User: How can a nanobody grip a site that mixes hydrophobic side chains with charged ones and exposed backbone? The target is an FtsK gamma domain-containing protein from Anaerolineae.

Target sequence: MNSTTNFEVTQDVRQKVIKFVIQNGFITNRQCRLLLGIGYGQAIALFRKLVESGELIREGKTSSVRYRLPIK

Starting nanobody: QVQLVESGGGLVQAGGSLRLSCAASGYTFSIAIIGWFRQAPGKEREGVAAMFLLSGITLYADSVKGRFTISRDKGKNTVYLQMDSLKPEDTATYYCAAYLKGSYTDDWSHWGQGTQVTVSS

Computed backbone of the complex, before any changes:
Amino acid sequence: MNSTTNFEVTQDVRQKVIKFVIQNGFITNRQCRLLLGIGYGQAIALFRKLVESGELIREGKTSSVRYRLPIK
Amino acid sequence: QVQLVESGGGLVQAGGSLRLSCAASGYTFSIAIIGWFRQAPGKEREGVAAMFLLSGITLYADSVKGRFTISRDKGKNTVYLQMDSLKPEDTATYYCAAYLKGSYTDDWSHWGQGTQVTVSS
Repeated sequence: MNSTTNFEVTQDVRQKVIKFVIQNGFITNRQCRLLLGIGYGQAIALFRKLVESGELIREGKTSSVRYRLPIK
Repeated sequence: QVQLVESGGGLVQAGGSLRLSCAASGYTFSIAIIGWFRQAPGKEREGVAAMFLLSGITLYADSVKGRFTISRDKGKNTVYLQMDSLKPEDTATYYCAAYLKGSYTDDWSHWGQGTQVTVSS
């Protein structure tokens, strides 16, 4: 059984998040949790992976953190 | 280090087609996104199309949607831009560029030398 801390980043998850950012300009942790039905920590881990892979850029500080594409 | 070489540019009549190639070499595992950009004389460089290599998602500028298609050979480090229904306003130097894993900013670090596309009326 997978706990919420063992969330796996599949191709479907990557595509859902990137498509959301294409449509909305950015994504926040709350939006990610609503989009995917996942917990706060899972969304942090996902964003960390997507930033490391070059698919998203993290911007903003503290309560204004959001993620966007590296392409305008 | 990553190196990019474009090819396939040329002179074509309006309504015609061209296929551009972007061959990537070197440390290609590091590439997250391959993008096509263009710059016409007297204009700013603009993004045309991009492919996210991990997700497979593609993006297009509104001005080229339905006419241009970005693709890649599976297992190859070559990305293509198929350009159909070309118009004189598509005349520009076309560049491929690579956005690398771990860049953290929107600075694109690797650019080809460019290939000229000229569309005559």

Reply: It has to cover the hydrophobic groups while finding partners for the polar ones it buries. Every structure and binding effect here is computed, not measured. Numbering is sequential along each chain, without an antibody scheme.

Initially, CDR2 lies against the target helix carrying Arg14, Gln15 and Ile18. CDR1 and CDR3 meet the target from Val51 to Gly54 and around Pro70, and binder Asp106 forms a salt bridge with target Arg68.

User: What does Ala32Val/Ile33Arg do in CDR1?

Reply: The modelled interface deteriorates. Residue 32 shifts from target Gly54 to Ser53, and Arg33 rests on target Pro70 as isoleucine does, while binder Tyr99 loses that proline. Crowding or the new charge could be responsible. The starting sequence remains the working design.

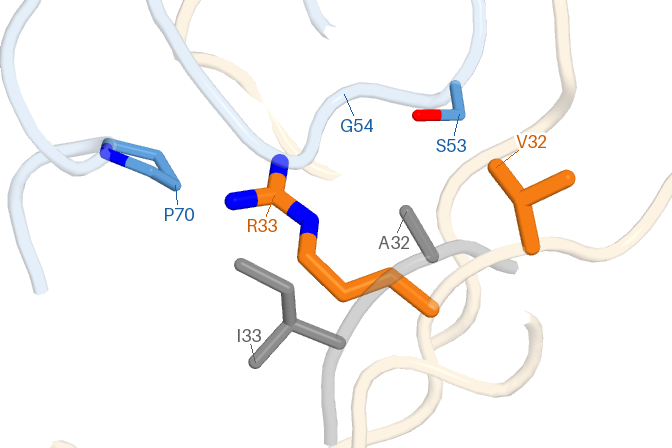
Ala32Val/Ile33Arg near target Ser53, Gly54 and Pro70, with old side chains gray, new ones orange and target residues blue. In every panel, a dashed line is a polar contact in that particular model; a bond that most other predictions lack is treated as absent in the text.

User: And Gly56Asp in CDR2?

Reply: This mutant ranks higher and becomes the working design. Glycine has no steady contact, and aspartate only grazes target Gln11. A polar partner for that amide may help, though so faint a contact explains little.

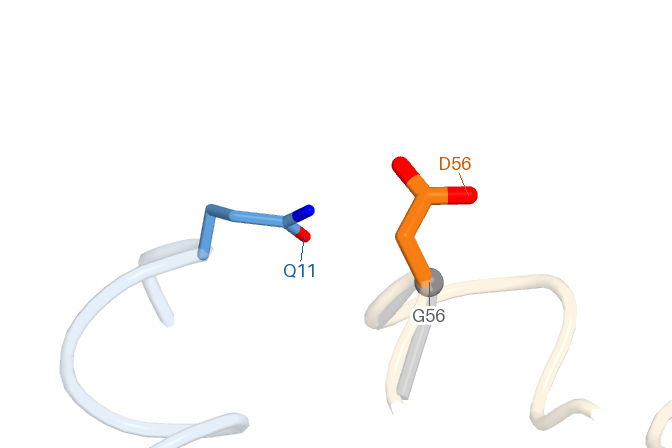
Gly56Asp beside target Gln11.

User: What about Phe52His/Asp106Asn?

Reply: Predicted affinity is far lower. In CDR2, Phe52 normally lies against target Ile18, Glu55 and Leu69, while Asp106 pairs with target Arg68. The mutant gives up both a hydrophobic ring and a charge, and cannot be placed reliably, so the blame cannot be divided.

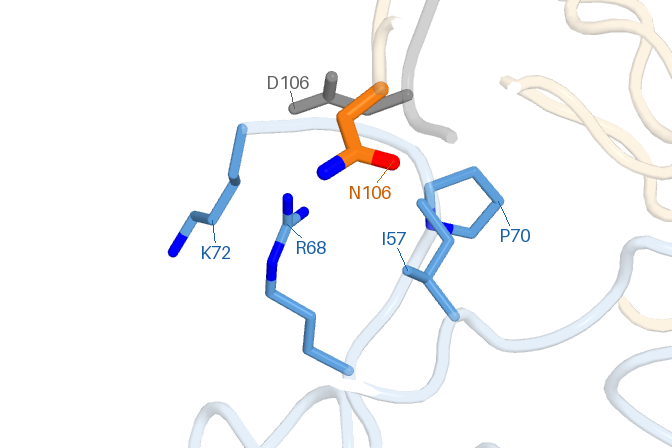
Asp106Asn with target Arg68 and Pro70.

User: How does Tyr99Ser/Tyr104Phe fare in CDR3?

Reply: It is predicted to be very damaging. Tyr99 spans target Gly54 and Pro70, but serine scarcely reaches the proline. Phe104 lacks tyrosine's contact with target Val51, and binder Trp108 loses its hydrogen bond to the target Pro70 backbone. The loop seems to loosen at several points.

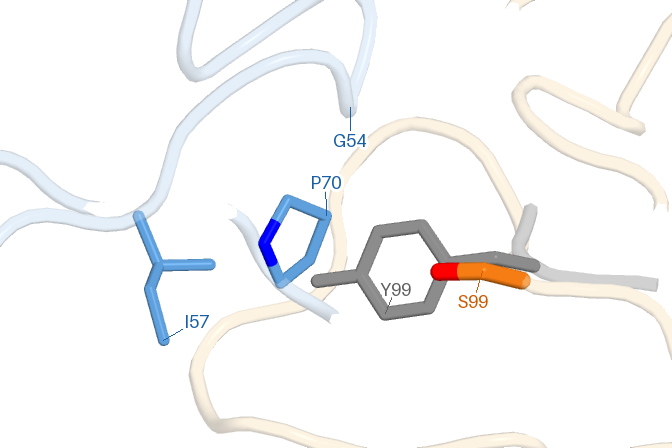
Tyr99Ser with target Gly54 and Pro70.

User: Next is Ser55Asp/Thr105Asn.

Reply: The modelled interface deteriorates sharply, and no dependable pose emerges. CDR2's Ser55 makes backbone hydrogen bonds with target Gln11 and Gln15, whereas CDR3's Thr105 only brushes target Ile57. A carboxylate may fit poorly against the helix, but it is not tested alone.

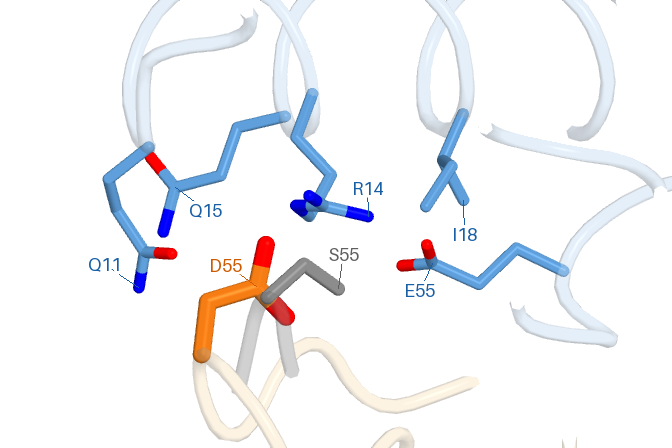
Ser55Asp, laid onto the earlier pose, near target Gln11, Arg14 and Gln15.

User: What happens with Ile57Val/Leu100Thr?

Reply: The pair is predicted to boost binding and is carried forward. CDR2's Val57 keeps isoleucine's contacts with target Gln15, Ile18 and Lys19, so the smaller side chain appears sufficient. CDR3's Thr100 drops a marginal contact with target Gly54, and binder Gly102 loses a backbone hydrogen bond to target Glu52. These contacts do not explain the gain.

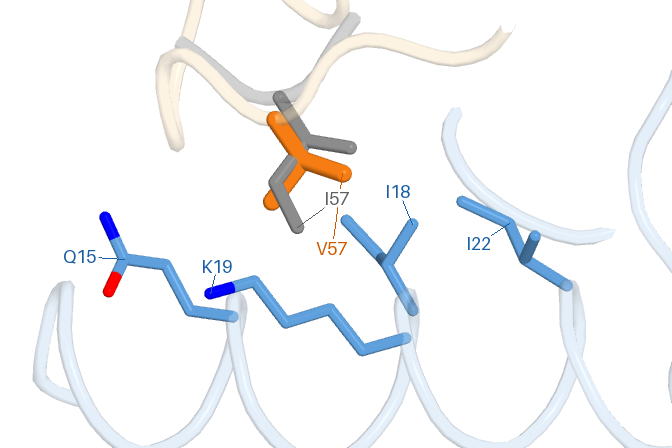
Ile57Val against target Gln15, Ile18 and Lys19.

User: And Asp56Tyr/Tyr99Asp?

Reply: That mutant ranks far lower and has no trustworthy pose. It replaces the aspartate near target Gln11 and removes the ring covering target Gly54 and Pro70. A short acid at 99 plausibly suits backbone carbonyls and proline poorly, though either substitution could contribute.

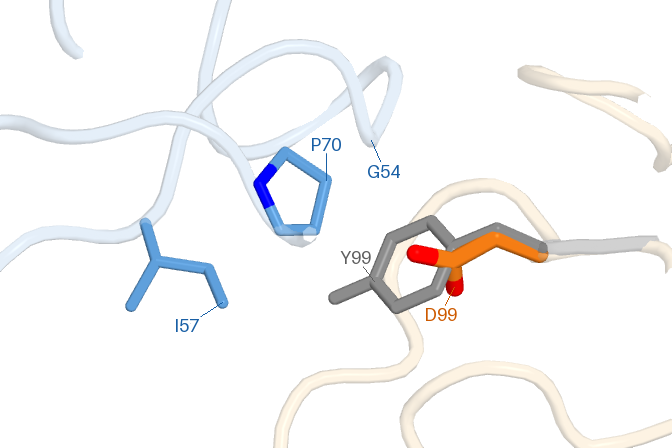
Tyr99Asp, laid onto the earlier pose, near target Gly54 and Pro70.

User: What comes of Ile33Lys/Tyr104Met?

Reply: Predicted affinity falls steeply. Lys33 keeps the contact with target Pro70 and adds hydrogen bonds to the backbone there and at Ile71. However, Met104 lets go of target Val51, and binder Tyr99 slips off target Gly54. The new bonds may not repay those losses or the cost of taking a charge out of water.

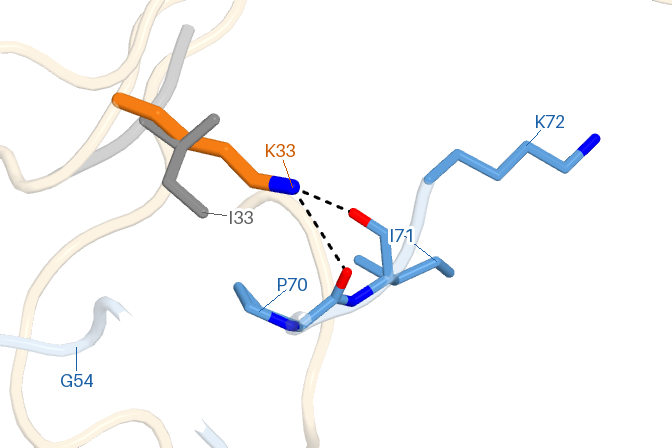
Ile33Lys near target Pro70 and Ile71.

User: How about Phe52Tyr/Val57Leu?

Reply: It is predicted to diminish binding greatly. Tyr52 gains a hydrogen bond to the target Glu55 backbone and keeps target Ile18 and Leu69, but not Ile71. Leu57 touches the same helix residues as valine. Such similar contacts leave the size of the drop unexplained.

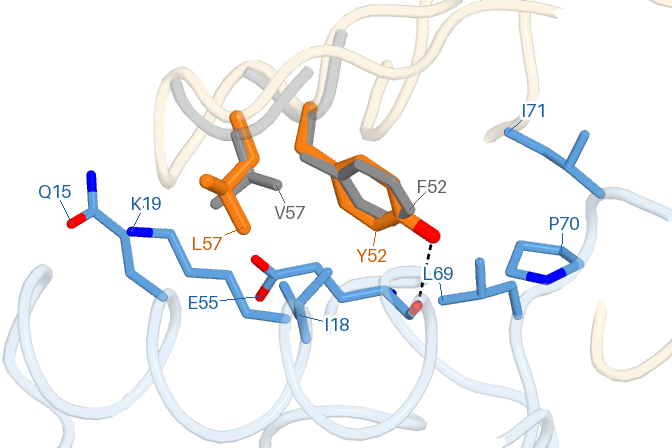
Phe52Tyr/Val57Leu with target Gln15, Ile18, Lys19, Glu55 and Leu69.

User: What does Ser55Tyr do alone?

Reply: It ranks lower. Tyrosine hydrogen-bonds to target Glu55 but loses serine's backbone bonds with target Gln11 and Gln15. Binder Leu54 also leaves target Arg14 and Glu55, and binder Val57 leaves target Ile18, suggesting that the ring unseats CDR2.

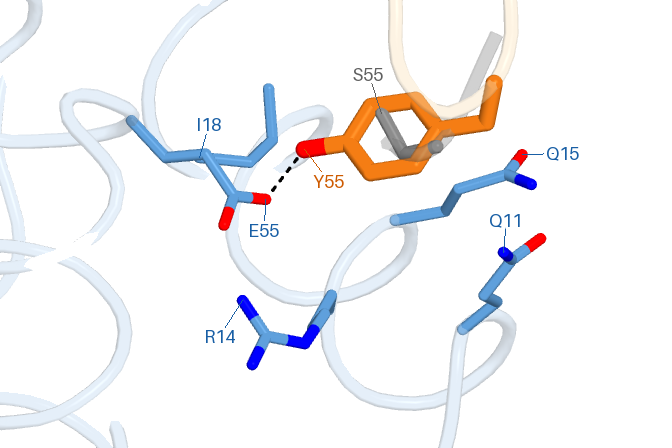
Ser55Tyr among target Gln11, Arg14, Gln15 and Glu55.

User: And Ala50Ser/Leu54Ile, both in CDR2?

Reply: This is predicted to be damaging. Residue 50 still just skims target Ile71, and residue 54 still meets target Arg14 and Glu55. The losses lie in CDR3, where Tyr104 leaves target Val51, and Asp106 and Trp108 lose contacts with target Pro70. Local contacts do not show why.

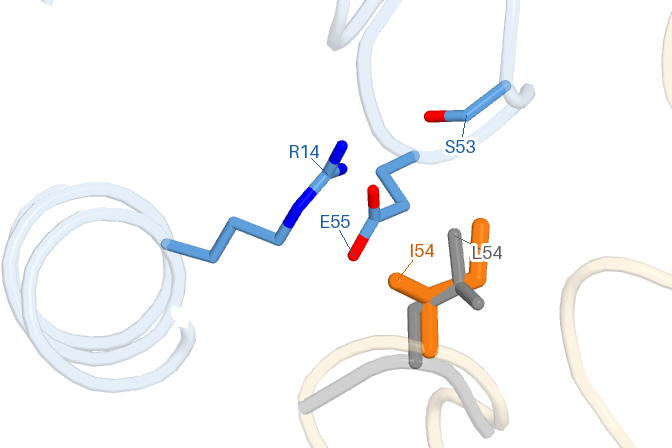
Leu54Ile near target Arg14 and Glu55.

User: What about Ala32Thr/Asp106Asn?

Reply: The modelled interface deteriorates. Thr32 adds a hydrogen bond to the target Ser53 backbone, while Asn106 exchanges the salt bridge with target Arg68 for a backbone bond to target Pro70. Binder Phe52, Tyr99 and Tyr104 each lose a contact, so the new bonds seem to come with poorer packing.

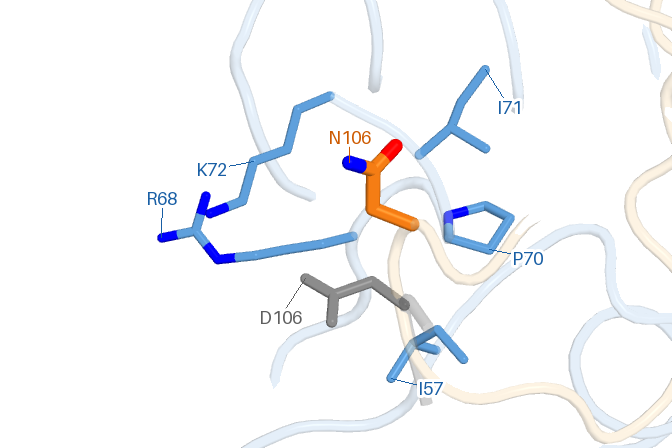
Asp106Asn near target Arg68 and Pro70.

User: How do Leu54Ile/Tyr104Phe behave together?

Reply: Predicted affinity is lower. Ile54 retains leucine's partners, but Phe104 again misses target Val51, and binder Trp108 loses its bond to target Pro70. The tyrosine hydroxyl may help position CDR3, although the earlier Ile54 mutant shows these losses with Tyr104 intact.

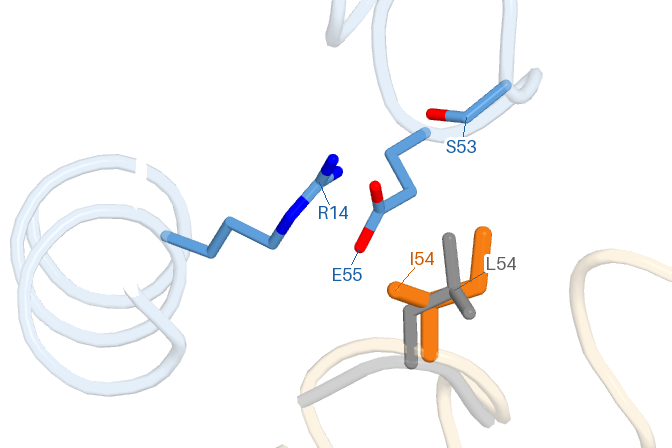
Leu54Ile with target Arg14, Ser53 and Glu55.

User: What is the effect of Ala32Met?

Reply: It ranks much lower. Methionine meets target Ser53 instead of Gly54, while binder Phe52 loses target Glu55 and binder Tyr104 loses target Val51. Taken with the valine and threonine mutants, this suggests little room beyond a methyl group.

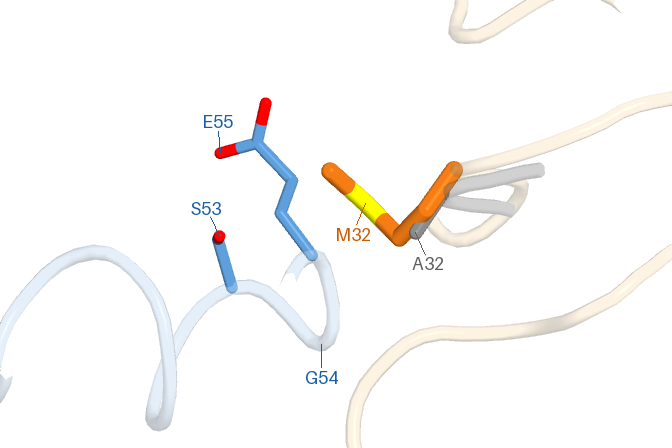
Ala32Met beside target Ser53 and Gly54.

User: And Phe29Tyr/Tyr99Arg?

Reply: The modelled interface improves, making this the working design. CDR1's residue 29 has no steady target contact in either form. Arg99 still covers target Gly54 and Pro70, reaches target Ile57 and hydrogen-bonds to the Gly54 backbone. Binder Lys101 gains a backbone bond with target Ser53. Arginine's length and donor groups offer a plausible reason, though Tyr29 may contribute indirectly.

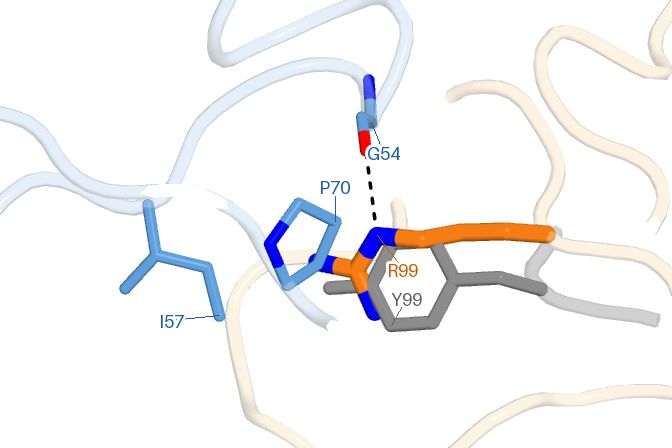
Tyr99Arg with target Gly54, Ile57 and Pro70.

User: What does Lys101Asn do in CDR3?

Reply: It is predicted to be tolerated, with no clear gain, so lysine stays. Asparagine loses the contact with target Glu52 but preserves the bond to target Ser53. That bond joins two backbones, which may be why the side chain matters little.

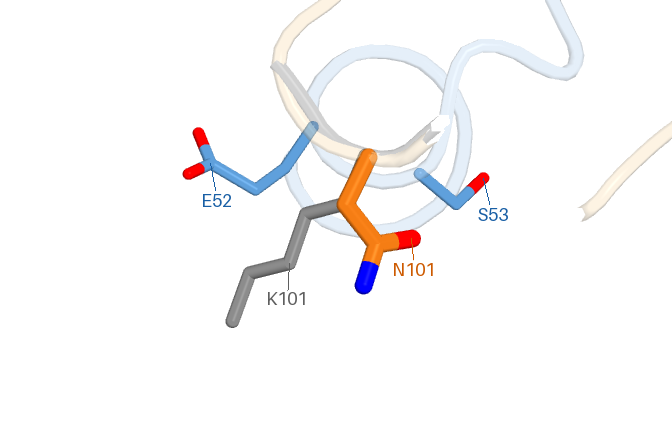
Lys101Asn near target Glu52 and Ser53.

User: What about Ala50Val/Asp106Tyr?

Reply: Predicted affinity is about the same, and the working design stands. Val50 makes fuller contact with target Ile71. Tyr106 gives up the salt bridge but lies against target Ile57, Glu59, Pro70 and Lys72, hydrogen-bonding to the glutamate. These gains may offset the lost charge pair and the contacts shed by binder Arg99 and Trp108.

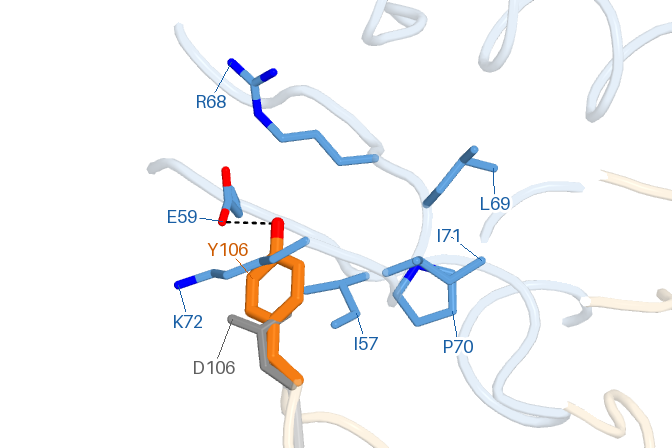
Asp106Tyr among target Ile57, Glu59, Arg68, Pro70 and Lys72.

User: How does Phe52Trp/Leu54Gly compare?

Reply: It ranks about level and is not adopted. Trp52 keeps target Ile18, Glu55 and Leu69 and adds a hydrogen bond to the Glu55 backbone. Gly54 of the binder loses leucine's packing, only grazing target Gln11 and Arg14. The larger ring may compensate for its smaller neighbour.

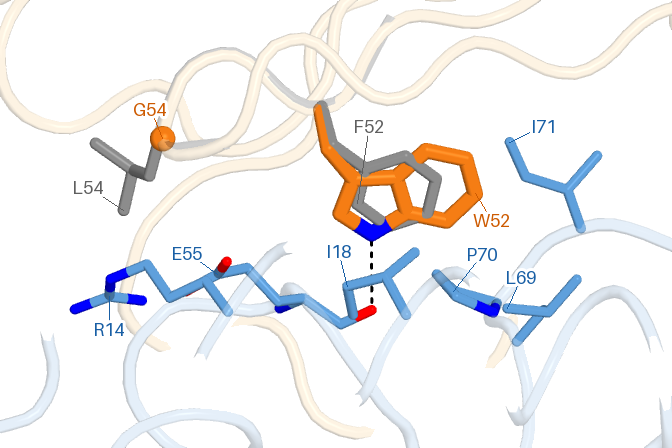
Phe52Trp/Leu54Gly near target Arg14, Ile18, Glu55 and Leu69.

User: And Leu54Pro?

Reply: It is predicted to diminish binding severely. Proline keeps target Arg14 and gains a backbone hydrogen bond with target Gln11, but loses target Glu55. Binder Arg99 also loses its bond to target Gly54. Since the glycine mutant holds up, backbone restriction is a likelier cause than lost packing alone.

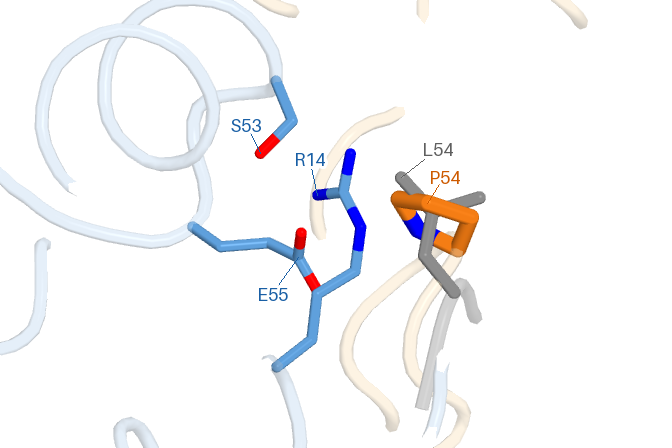
Leu54Pro near target Arg14 and Glu55.

User: Which design comes out best overall?

Reply: The one carrying Phe29Tyr/Gly56Asp/Ile57Val/Tyr99Arg/Leu100Thr. It ranks far above the start and has a confidently predicted interface, in which binder Asp56 now hydrogen-bonds to target Gln11.

Final nanobody: QVQLVESGGGLVQAGGSLRLSCAASGYTYSIAIIGWFRQAPGKEREGVAAMFLLSDVTLYADSVKGRFTISRDKGKNTVYLQMDSLKPEDTATYYCAARTKGSYTDDWSHWGQGTQVTVSS

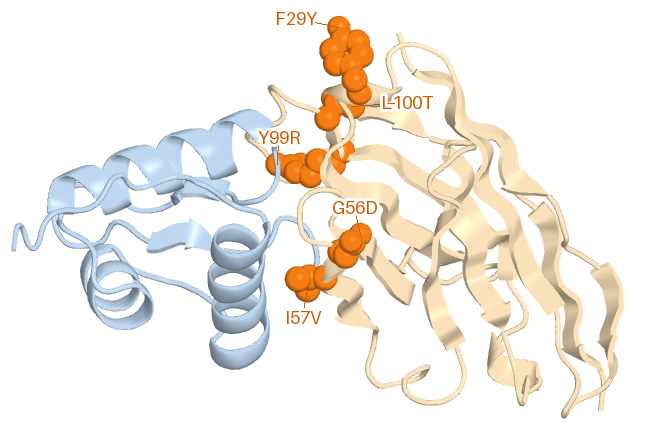
The final complex, with the target pale blue, the binder pale orange and side chains that differ from the start as orange spheres.

User: So what does this target want from a binder?

Reply: In CDR2, the predictions favor Phe52 against target Ile18 and Leu69, Leu54 against target Arg14 and Glu55, a small Ser55 beside the helix, and Asp56 near target Gln11. Compact, hydrophobic Val57 and Leu59 cover target Ile18 and Ile22, respectively. In CDR1, they favor a small Ala32 and a nonpolar Ile33 on target Pro70.

In CDR3, they favor a long side chain at 99, best seen with arginine, which spans target Gly54 and Pro70 and donates a hydrogen bond. Tyr104 covers target Val51, Trp108 holds target Pro70 and Ile71, and the backbones of 101 and 102 pair with target Ser53 and Glu52. Position 106 appears to need either the salt bridge to target Arg68 or broad aromatic contact.

The predictions most directly disfavor bulk at 32 or 55 and proline at 54. Paired substitutions also caution against positive charge at 33, histidine or tyrosine at 52, isoleucine at 54, short side chains at 99, replacing Tyr104, and asparagine at 106. An added hydrogen bond is seldom predicted to help when the surrounding packing suffers.